# Side-chain swaps in a minibinder for a DinB-like protein

The target is a DinB-like domain-containing protein from Deinococcus.

Target sequence: MPEELAHYRSRGARALVLLHEQQLRQCVEAVKQAKAQGISLPITAEEHYQSLDVLLHHILRSARIYLLRICQNLKLPTPEIGPVPDIGNLPTQTDQYLDDLLARWRLPLAAVTDAQMEPDPELYFAGMPYWVDAMLEHAVMHPVRHEFQLRELMRQG

Starting minibinder sequence: RFKYLIQYLAYFISKNIKEKKNKDEAMKEIDEIEKIIKVFFGDEDSLKAIQIVRKFVEFYYDQ

Backbone model:
């Protein structure tokens, strides 16, 4: 663990990639625990809350899209990350897909410099920060938010 | 409340990159924040958010 990604040029990028991996794995485990407990998602207008497998699909798809957008912003080659398995296949395919996704997450950002991580007033999209550090932070926090919601539901009783 | 701790994570990461604090100084700051949270909030989710910040610091200084 201490030597993981030691070749990264940016300590911040290395730390965020490792943190993202940890938090995404913990979130997927929270979904599995919620399924085992028979948790029902609250009835809302949010399409991602139709079922725990729909939510899991959304979580995995978002992780894929964050990396693709970060690579696009940096004009780096995008990694070949397959589409998220269809919702009906998630019970049997999630673990392998997650491993493949996270292995690909480790590859493209090794040469990112601290300068490229800095806020850039020209890198805003629709009024939101679009520079690499901001996108990485959002990628980490997305599964954290979902895990937090699931843990709250699992505590209700 | 959890949203405020997420915003603190982003701020703390930026601060550590720019101010070049060593690991011990960063962990002392986190320890002081944790004391405050334990006294006034004490809930499991607030403590989990602090552990996420600790893990970032461990990864950041782990070279």
């Amino acid at each position: 663990m201490p030597e993981e990604l030691a070749h990264y040029r940016s300590r911040g990028a290395r730390a965020l990639v490792l943190l993202h991996e940890q938090q995404l794995r913990q979130c997927v485990e929270a979904v599995k625990q919620a399924k085992a407990q028979g948790i029902s998602l609250p009835i809302t207008a949010e399409e991602h809350y139709q079922s725990l497998d729909v939510l899991l699909h959304h979580i995995l798809r978002s992780a894929r899209i964050y990396l693709l957008r970060i690579c696009q912003n940096l004009k780096l080659p995008t990694p070949e990350i397959g589409p998220v398995p269809d919702i009906g296949n998630l019970p049997t395919q999630t673990d392998q897909y997650l491993d493949d996704l996270l292995a690909r997450w480790r590859l493209p950002l090794a040469a990112v410099t601290d300068a490229q991580m800095e806020p850039d007033p020209e890198l805003y999209f629709a009024g939101m920060p679009y520079w690499v550090d901001a996108m990485l932070e959002h990628a980490v926090m997305h599964p954290v938010r979902h895990e937090f919601q699931l843990r709250e539901l699992m505590r209700q009783g | 409340r959890f949203k405020y701790l997420i915003q603190y994570l982003a701020y703390f990461i930026s601060k550590n990159i720019k101010e070049k604090k060593n690991k011990d100084e960063a962990m002392k700051e986190i320890d002081e924040i944790e004391k405050i949270i334990k006294v006034f909030f004490g809930d499991e989710d607030s403590l989990k958010a602090i552990q996420i910040v600790r893990k970032f610091v461990e990864f950041y200084y782990d070279q």

All structures and binding outcomes described here are computer predictions, not measurements.

1. The first variant applies F59M+D62Q to the starting design, our initial parent sequence. Binder Phe59 lies in helix 3 and Asp62 in the loop after it, but their partners are unknown because the parent has no reliable placement on the target. The predicted verdict on F59M+D62Q is reduced binding. The placement stays uncertain, so contacts cannot explain the loss, and the parent is kept.

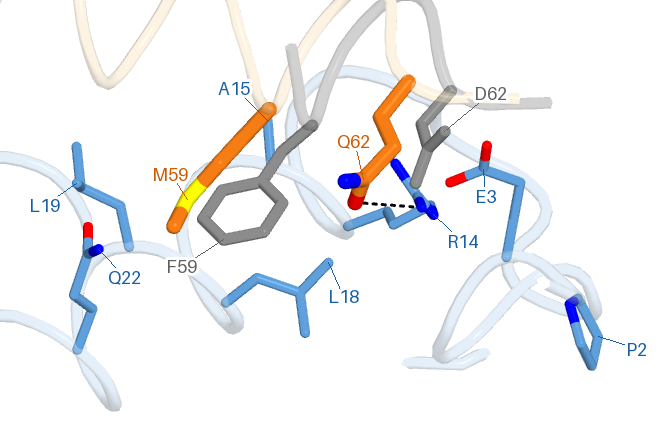
F59M+D62Q near target Arg14, Ala15, Leu18, Leu19 and Gln22, with old side chains in gray, new ones in orange and target residues in blue. Only one of the repeated predictions is pictured each time, with dashes for its possible hydrogen bonds; some don't hold up in repeat predictions, and the text doesn't count them.

2. F2S+I13V shrinks two hydrophobic side chains in binder helix 1, neither with known partners. This form of the binder is predicted to grip the target about as tightly as the parent. Neither Ser2 nor Val13 makes a lasting contact, and the swaps are not kept.

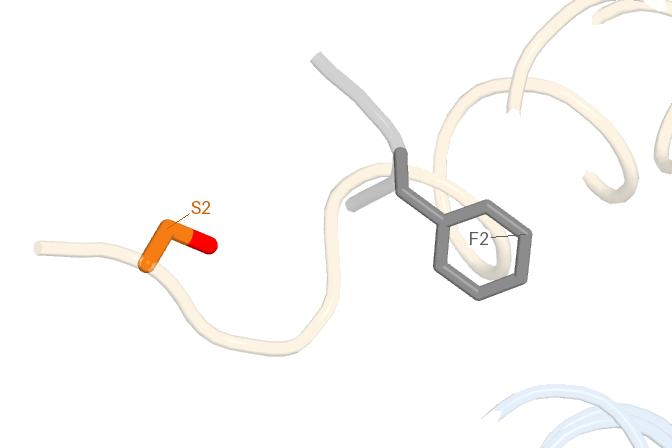
F2S, with the old binder overlaid on the new pose and no target residue near enough to draw.

3. D62N+Q63L removes a charge and adds a hydrophobic side chain in the binder's tail, whose contacts are also undefined. Carrying these swaps, the modelled complex appears about as stable as the parent's. The binder still finds no convincing position, and the parent stays.

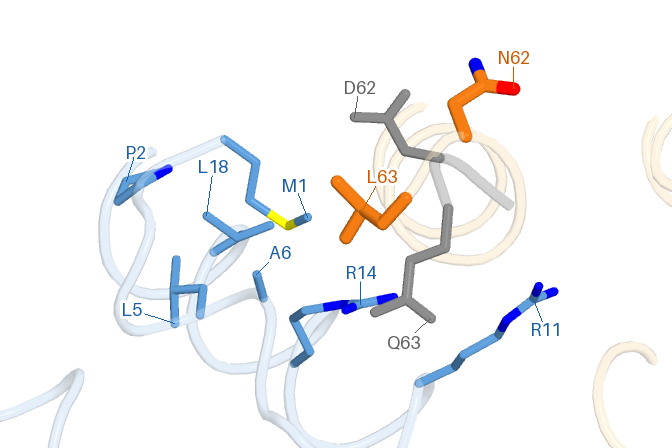
D62N+Q63L with target Met1, Pro2, Arg11, Arg14 and Leu18.

4. F56P+D62A replaces an aromatic ring in binder helix 3 and trims the tail's aspartate, again with no established partners. In silico, F56P+D62A should lower affinity for the target, so it is dropped. Proline lacks the backbone hydrogen a helix needs and may distort helix 3, though no dependable complex supports that inference.

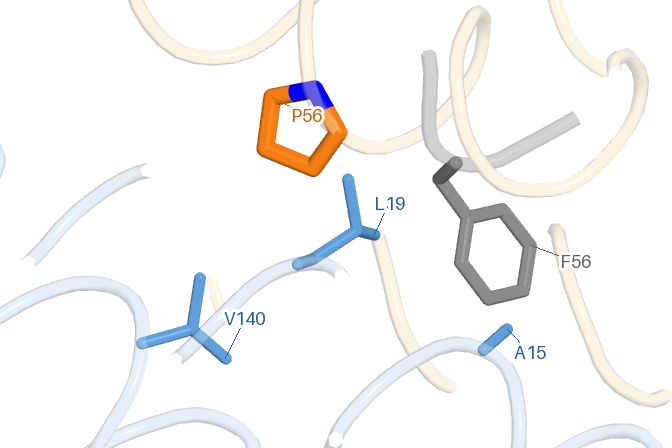
F56P with target Ala15, Leu19 and Val140.

5. F56Y+Y60I alters two aromatic residues of the binder's still unplaced helix 3, adding a hydroxyl to one and removing the other's ring. The variant's affinity is estimated to be lower than that of the parent, which stays. Its docking is too uncertain to show why.

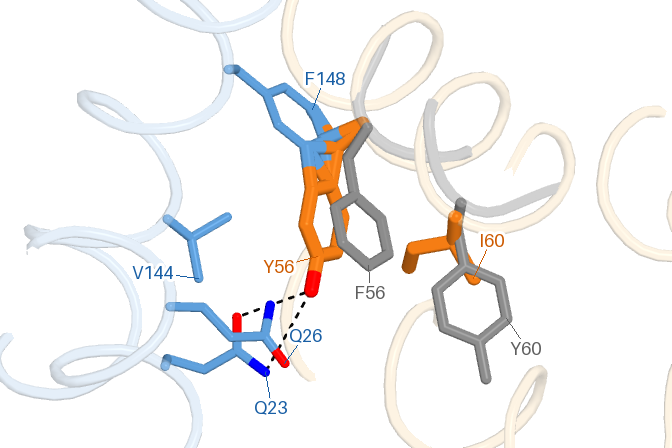
F56Y+Y60I, with the old binder overlaid on the new pose, beside target Gln23, Gln26, Val144 and Phe148.

6. A10Q+D45N puts amides in place of binder Ala10 in helix 1 and Asp45 in helix 3, neither of which has defined contacts. The computed verdict on A10Q+D45N is improved binding, and it becomes the parent sequence. The binder now has a clear placement. Its Gln10 lies against target Glu137 and Met141 and hydrogen-bonds to His138, while its Asn45 rests on target Phe148 and hydrogen-bonds to Arg155. An anchor on each helix may fix the orientation, though the two contributions cannot be separated here.

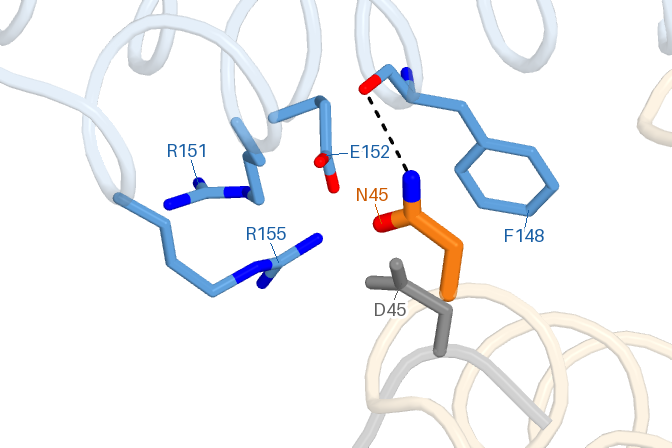
D45N with target Phe148, Arg151, Glu152 and Arg155.

7. Q10N+Y60K shortens binder Gln10, which touches target Glu137, His138 and Met141. It also replaces binder Tyr60, which covers target Arg11, Gly12 and Ala15 and has a backbone hydrogen bond with Arg11. The Q10N+Y60K form is predicted to grip the target far less tightly and is discarded. The defined placement disappears, perhaps because asparagine falls short of its partners, lysine cannot replace a broad ring, or both.

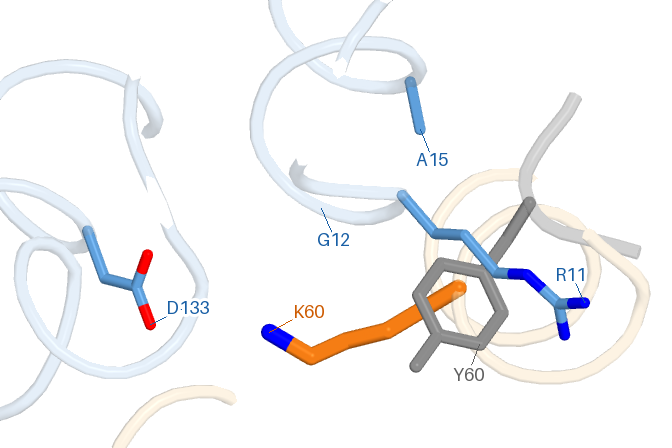
Y60K with target Arg11, Gly12, Ala15 and Asp133.

8. K3E+Q63E puts glutamates at binder Lys3 in helix 1 and Gln63 in the tail, neither of which touches the target consistently. Carrying K3E+Q63E, the modelled complex appears far more stable, making this the new parent. Binder Glu3 forms a salt bridge with target Arg145, while binder Glu63 only grazes target Met1. Binder Phe59 and Tyr60 lose their backbone hydrogen bonds to target Arg14 and Arg11. The new charge pair is a plausible source of the gain, but neither swap is tested alone.

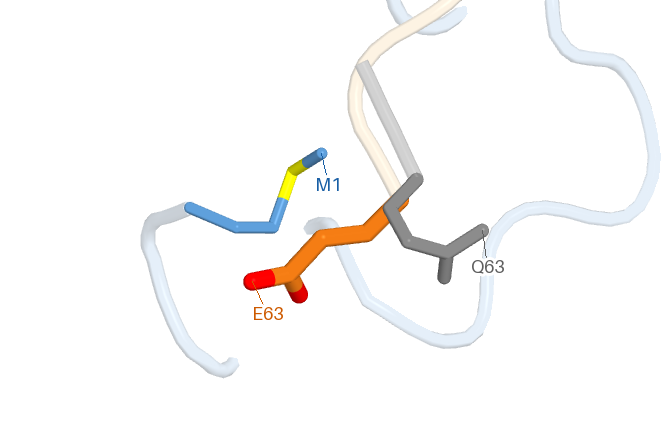
Q63E with target Met1.

9. F2N+L9I changes binder helix 1, where Phe2 lies against target Phe148, Gln149 and Glu152, and Leu9 against target Met141 and Phe148. In silico, F2N+L9I should raise affinity, and both swaps are carried forward. Asn2 still meets target Phe148 and adds a hydrogen bond to Glu152, while Ile9 keeps only Met141. Binder Ile13 and Ile17 now reach target Leu16 and Gly12, respectively. An amide may suit this partly polar patch better than a ring, and the helix may settle more evenly.

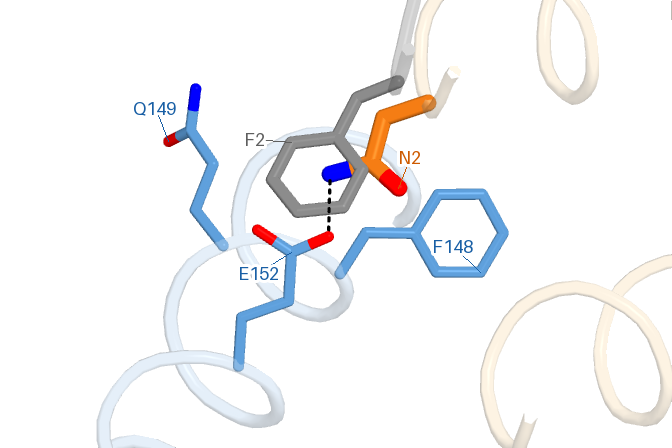
F2N with target Phe148, Gln149 and Glu152.

10. I17R+D24E replaces binder Ile17, which touches target Gly12, and Asp24 in helix 2, which has no regular partner. The variant's affinity is estimated to be close to that of the parent, which is retained. Arg17 forms salt bridges with target Glu118 and Asp133, but binder Ile13 leaves target Leu16 and binder Ser14 loses its hydrogen bond to target Glu137. The gains and losses may cancel.

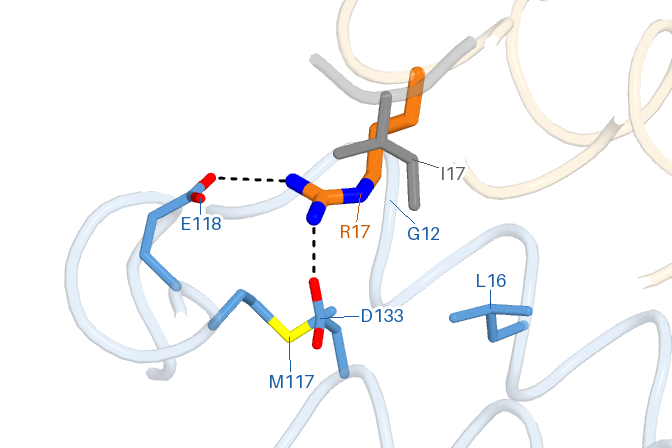
I17R with target Gly12, Leu16, Glu118 and Asp133.

11. S14E+Y60S changes binder Ser14, the helix 1 hydrogen-bond partner of target Glu137, and binder Tyr60, which covers target Arg11, Gly12 and Ala15. The predicted verdict is sharply reduced binding, so the parent stays. The binder no longer docks reliably. Glu14 could be repelled by target Glu137, and Ser60 is probably too small to cover the tyrosine's patch.

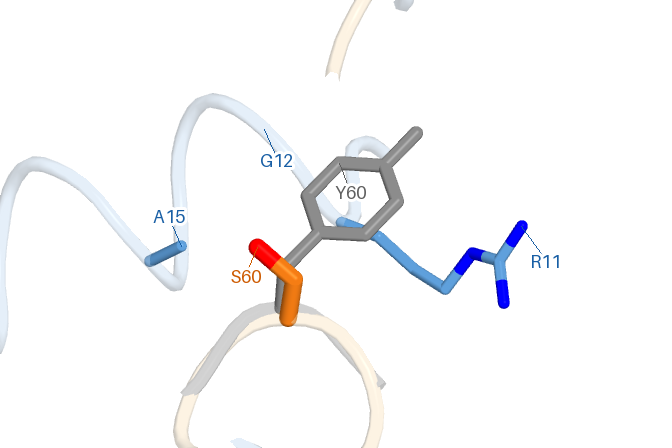
Y60S with target Arg11, Gly12 and Ala15.

12. I9T+I17V shrinks two isoleucines of binder helix 1 that touch target Met141 and Gly12, respectively. This form is expected to grip the target far less tightly and is set aside. Thr9 only brushes Met141, and Val17 has no lasting contact. Binder Asn2, Ile13 and Lys48 also lose target Phe148, Leu16 and Gln26, respectively. Hydrophobic bulk along this helix may help seat the whole binder.

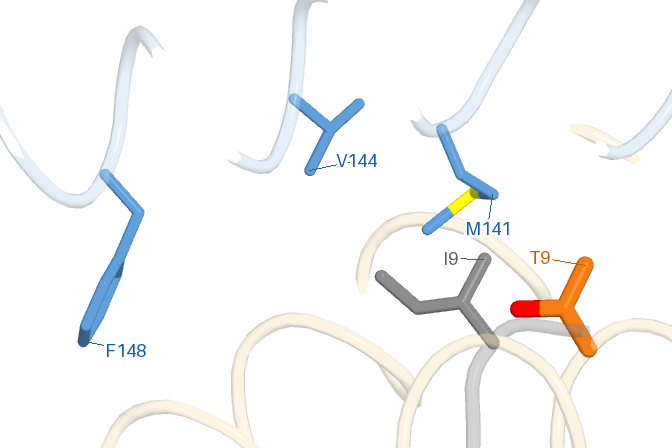
I9T with target Met141, Val144 and Phe148.

13. Q10R+I52K puts positive charges at binder Gln10, now touching only target Met141, and at Ile52 in helix 3, nestled among target Leu19, Gln23 and Val144. Carrying Q10R+I52K, the modelled complex appears far less stable, and the parent stays. Arg10 pairs with target Glu137, while Lys52 pairs with target Glu147 and hydrogen-bonds to Gln23 and Gln26. However, binder Asn2, Glu44 and Lys48 lose their polar links to target Glu152, Arg155 and Gln26. The new salt bridges probably cannot repay those losses and the cost of putting a charge in a largely hydrophobic site.

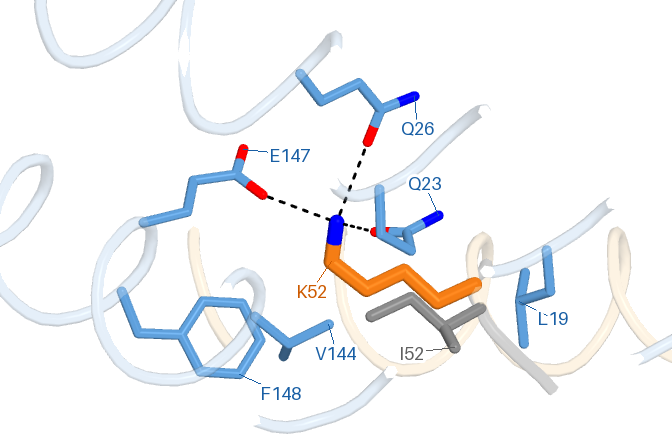
I52K with target Leu19, Gln23, Gln26, Val144, Glu147 and Phe148.

14. S14I+F56R removes the binder hydroxyl that bonds to target Glu137 and the ring that rests on target Ala15, Leu16 and Leu19. In silico, S14I+F56R should greatly lower affinity, so it is dropped. Ile14 finds no steady partner, while Arg56 keeps Leu16 and Leu19 and forms a salt bridge with target Asp133. The binder shifts, gaining contacts through its Gln10 and Tyr11 but pulling its Asn2 off target Phe148 and Glu152, and its Leu5 off Phe148. Reversing the polarity of both positions seems to favor a poorer alignment.

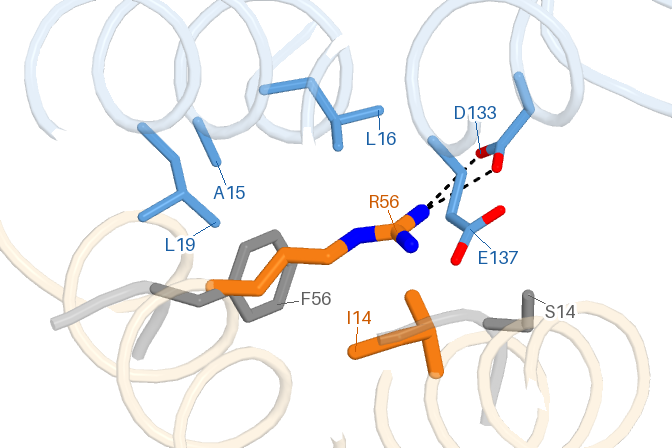
S14I+F56R with target Ala15, Leu16, Leu19, Asp133 and Glu137.

15. E44R+F59Y alters binder helix 3, where Glu44 forms a salt bridge with target Arg155 and Phe59 contacts target Ala15, Leu18, Leu19 and Gln22. The variant's affinity is estimated to be close to the parent's, and it is not adopted. Arg44 loses the bridge and lies against target Arg151 despite their like charges, while Tyr59 keeps all but Gln22. This suggests that the bridge is dispensable and that either ring can serve.

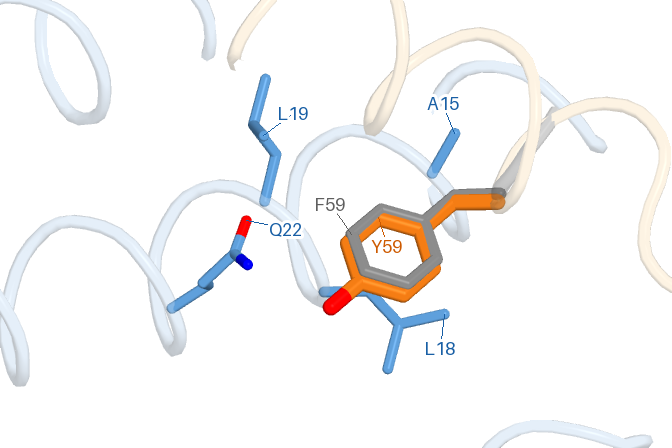
F59Y with target Ala15, Leu18, Leu19 and Gln22.

16. E44D+F56W shortens the binder acid paired with target Arg155 and enlarges the ring on target Ala15, Leu16 and Leu19. The E44D+F56W form is predicted to grip about as tightly as the parent, which stays. Asp44 has no steady contact, Trp56 keeps only Leu19, and binder Ile13 and Ile17 lose target Glu137 and Gly12. The contacts do not explain why these losses are tolerated.

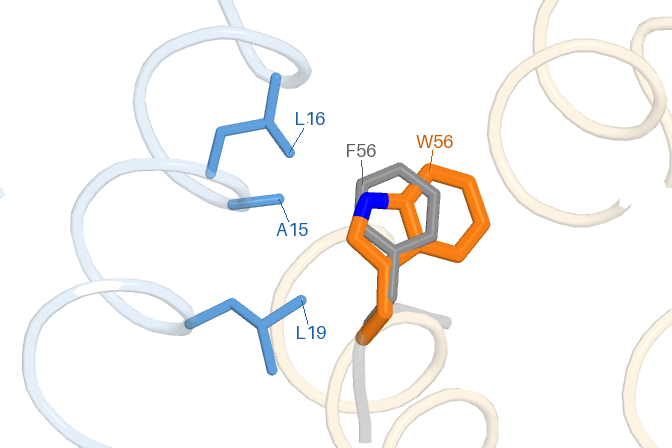
F56W with target Ala15, Leu16 and Leu19.

17. N45D+K48E makes two positions in binder helix 3 acidic. Asn45 rests on target Phe148 and hydrogen-bonds to its backbone, while Lys48 touches target Phe148, hydrogen-bonds to Gln26 and forms a salt bridge with Glu147. Carrying N45D+K48E, the modelled complex appears less stable, so the parent is kept. Asp45 gains a salt bridge with target Arg155 but sits near target Glu152, which loses its bond to binder Asn2. Glu48 keeps Gln26 and Phe148 but faces target Glu147. Repulsion at either site, or both, is the likely cost.

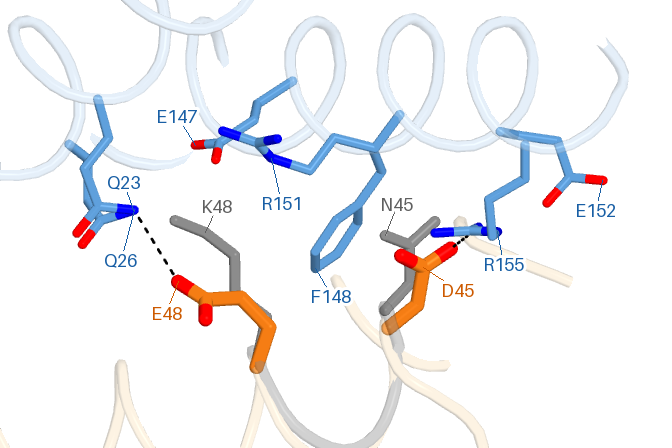
N45D+K48E with target Gln26, Glu147, Phe148, Glu152 and Arg155.

The best design is variant 9, which carries F2N+K3E+L9I+A10Q+D45N+Q63E. It has a confidently modelled interface and is predicted to bind far better than the start.

Final sequence: RNEYLIQYIQYFISKNIKEKKNKDEAMKEIDEIEKIIKVFFGDENSLKAIQIVRKFVEFYYDE

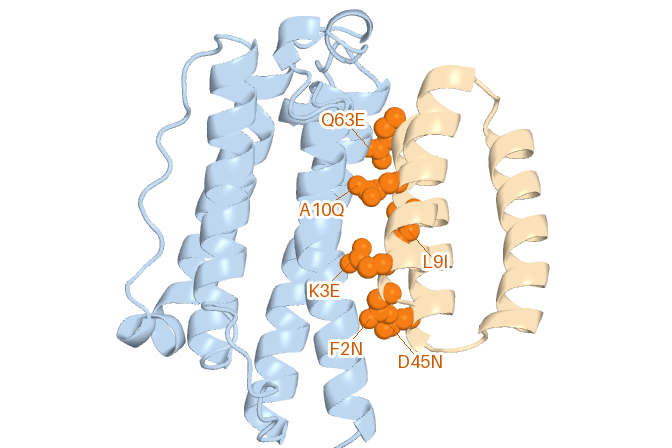
The final complex, with the target in pale blue, the binder in pale orange and side chains that differ from the start as orange spheres.

For this target, the predictions favor a hydrophobic face built from binder helices 1 and 3. On helix 1, Leu5, Ile6 and Ile9 cover the target's Met141, Val144 and Phe148, and Ile13 reaches target Leu16. On helix 3, an aliphatic residue at 52 and aromatic rings at 56, 59 and 60 cover the target helix around Ala15 and Leu19. Tryptophan at 56 and tyrosine at 59 appear tolerated.

Around that face, the predictions favor matched polar groups: an acid at binder position 3 for target Arg145, a lysine at 48 for target Glu147 and a small hydroxyl at 14 for target Glu137. Neutral amides suit positions 2 and 45, beside target Phe148, and position 10, beside target Met141. Position 44 seems permissive.

Because every swap is tested in a pair, the warnings for single positions are inferences. The predictions argue against proline in helix 3, positive charges at 52 or 56, acids at 14, 45 or 48, a small polar residue at 9 and loss of the ring at 60. They also give no reward for a new salt bridge that comes at the expense of the surrounding packing.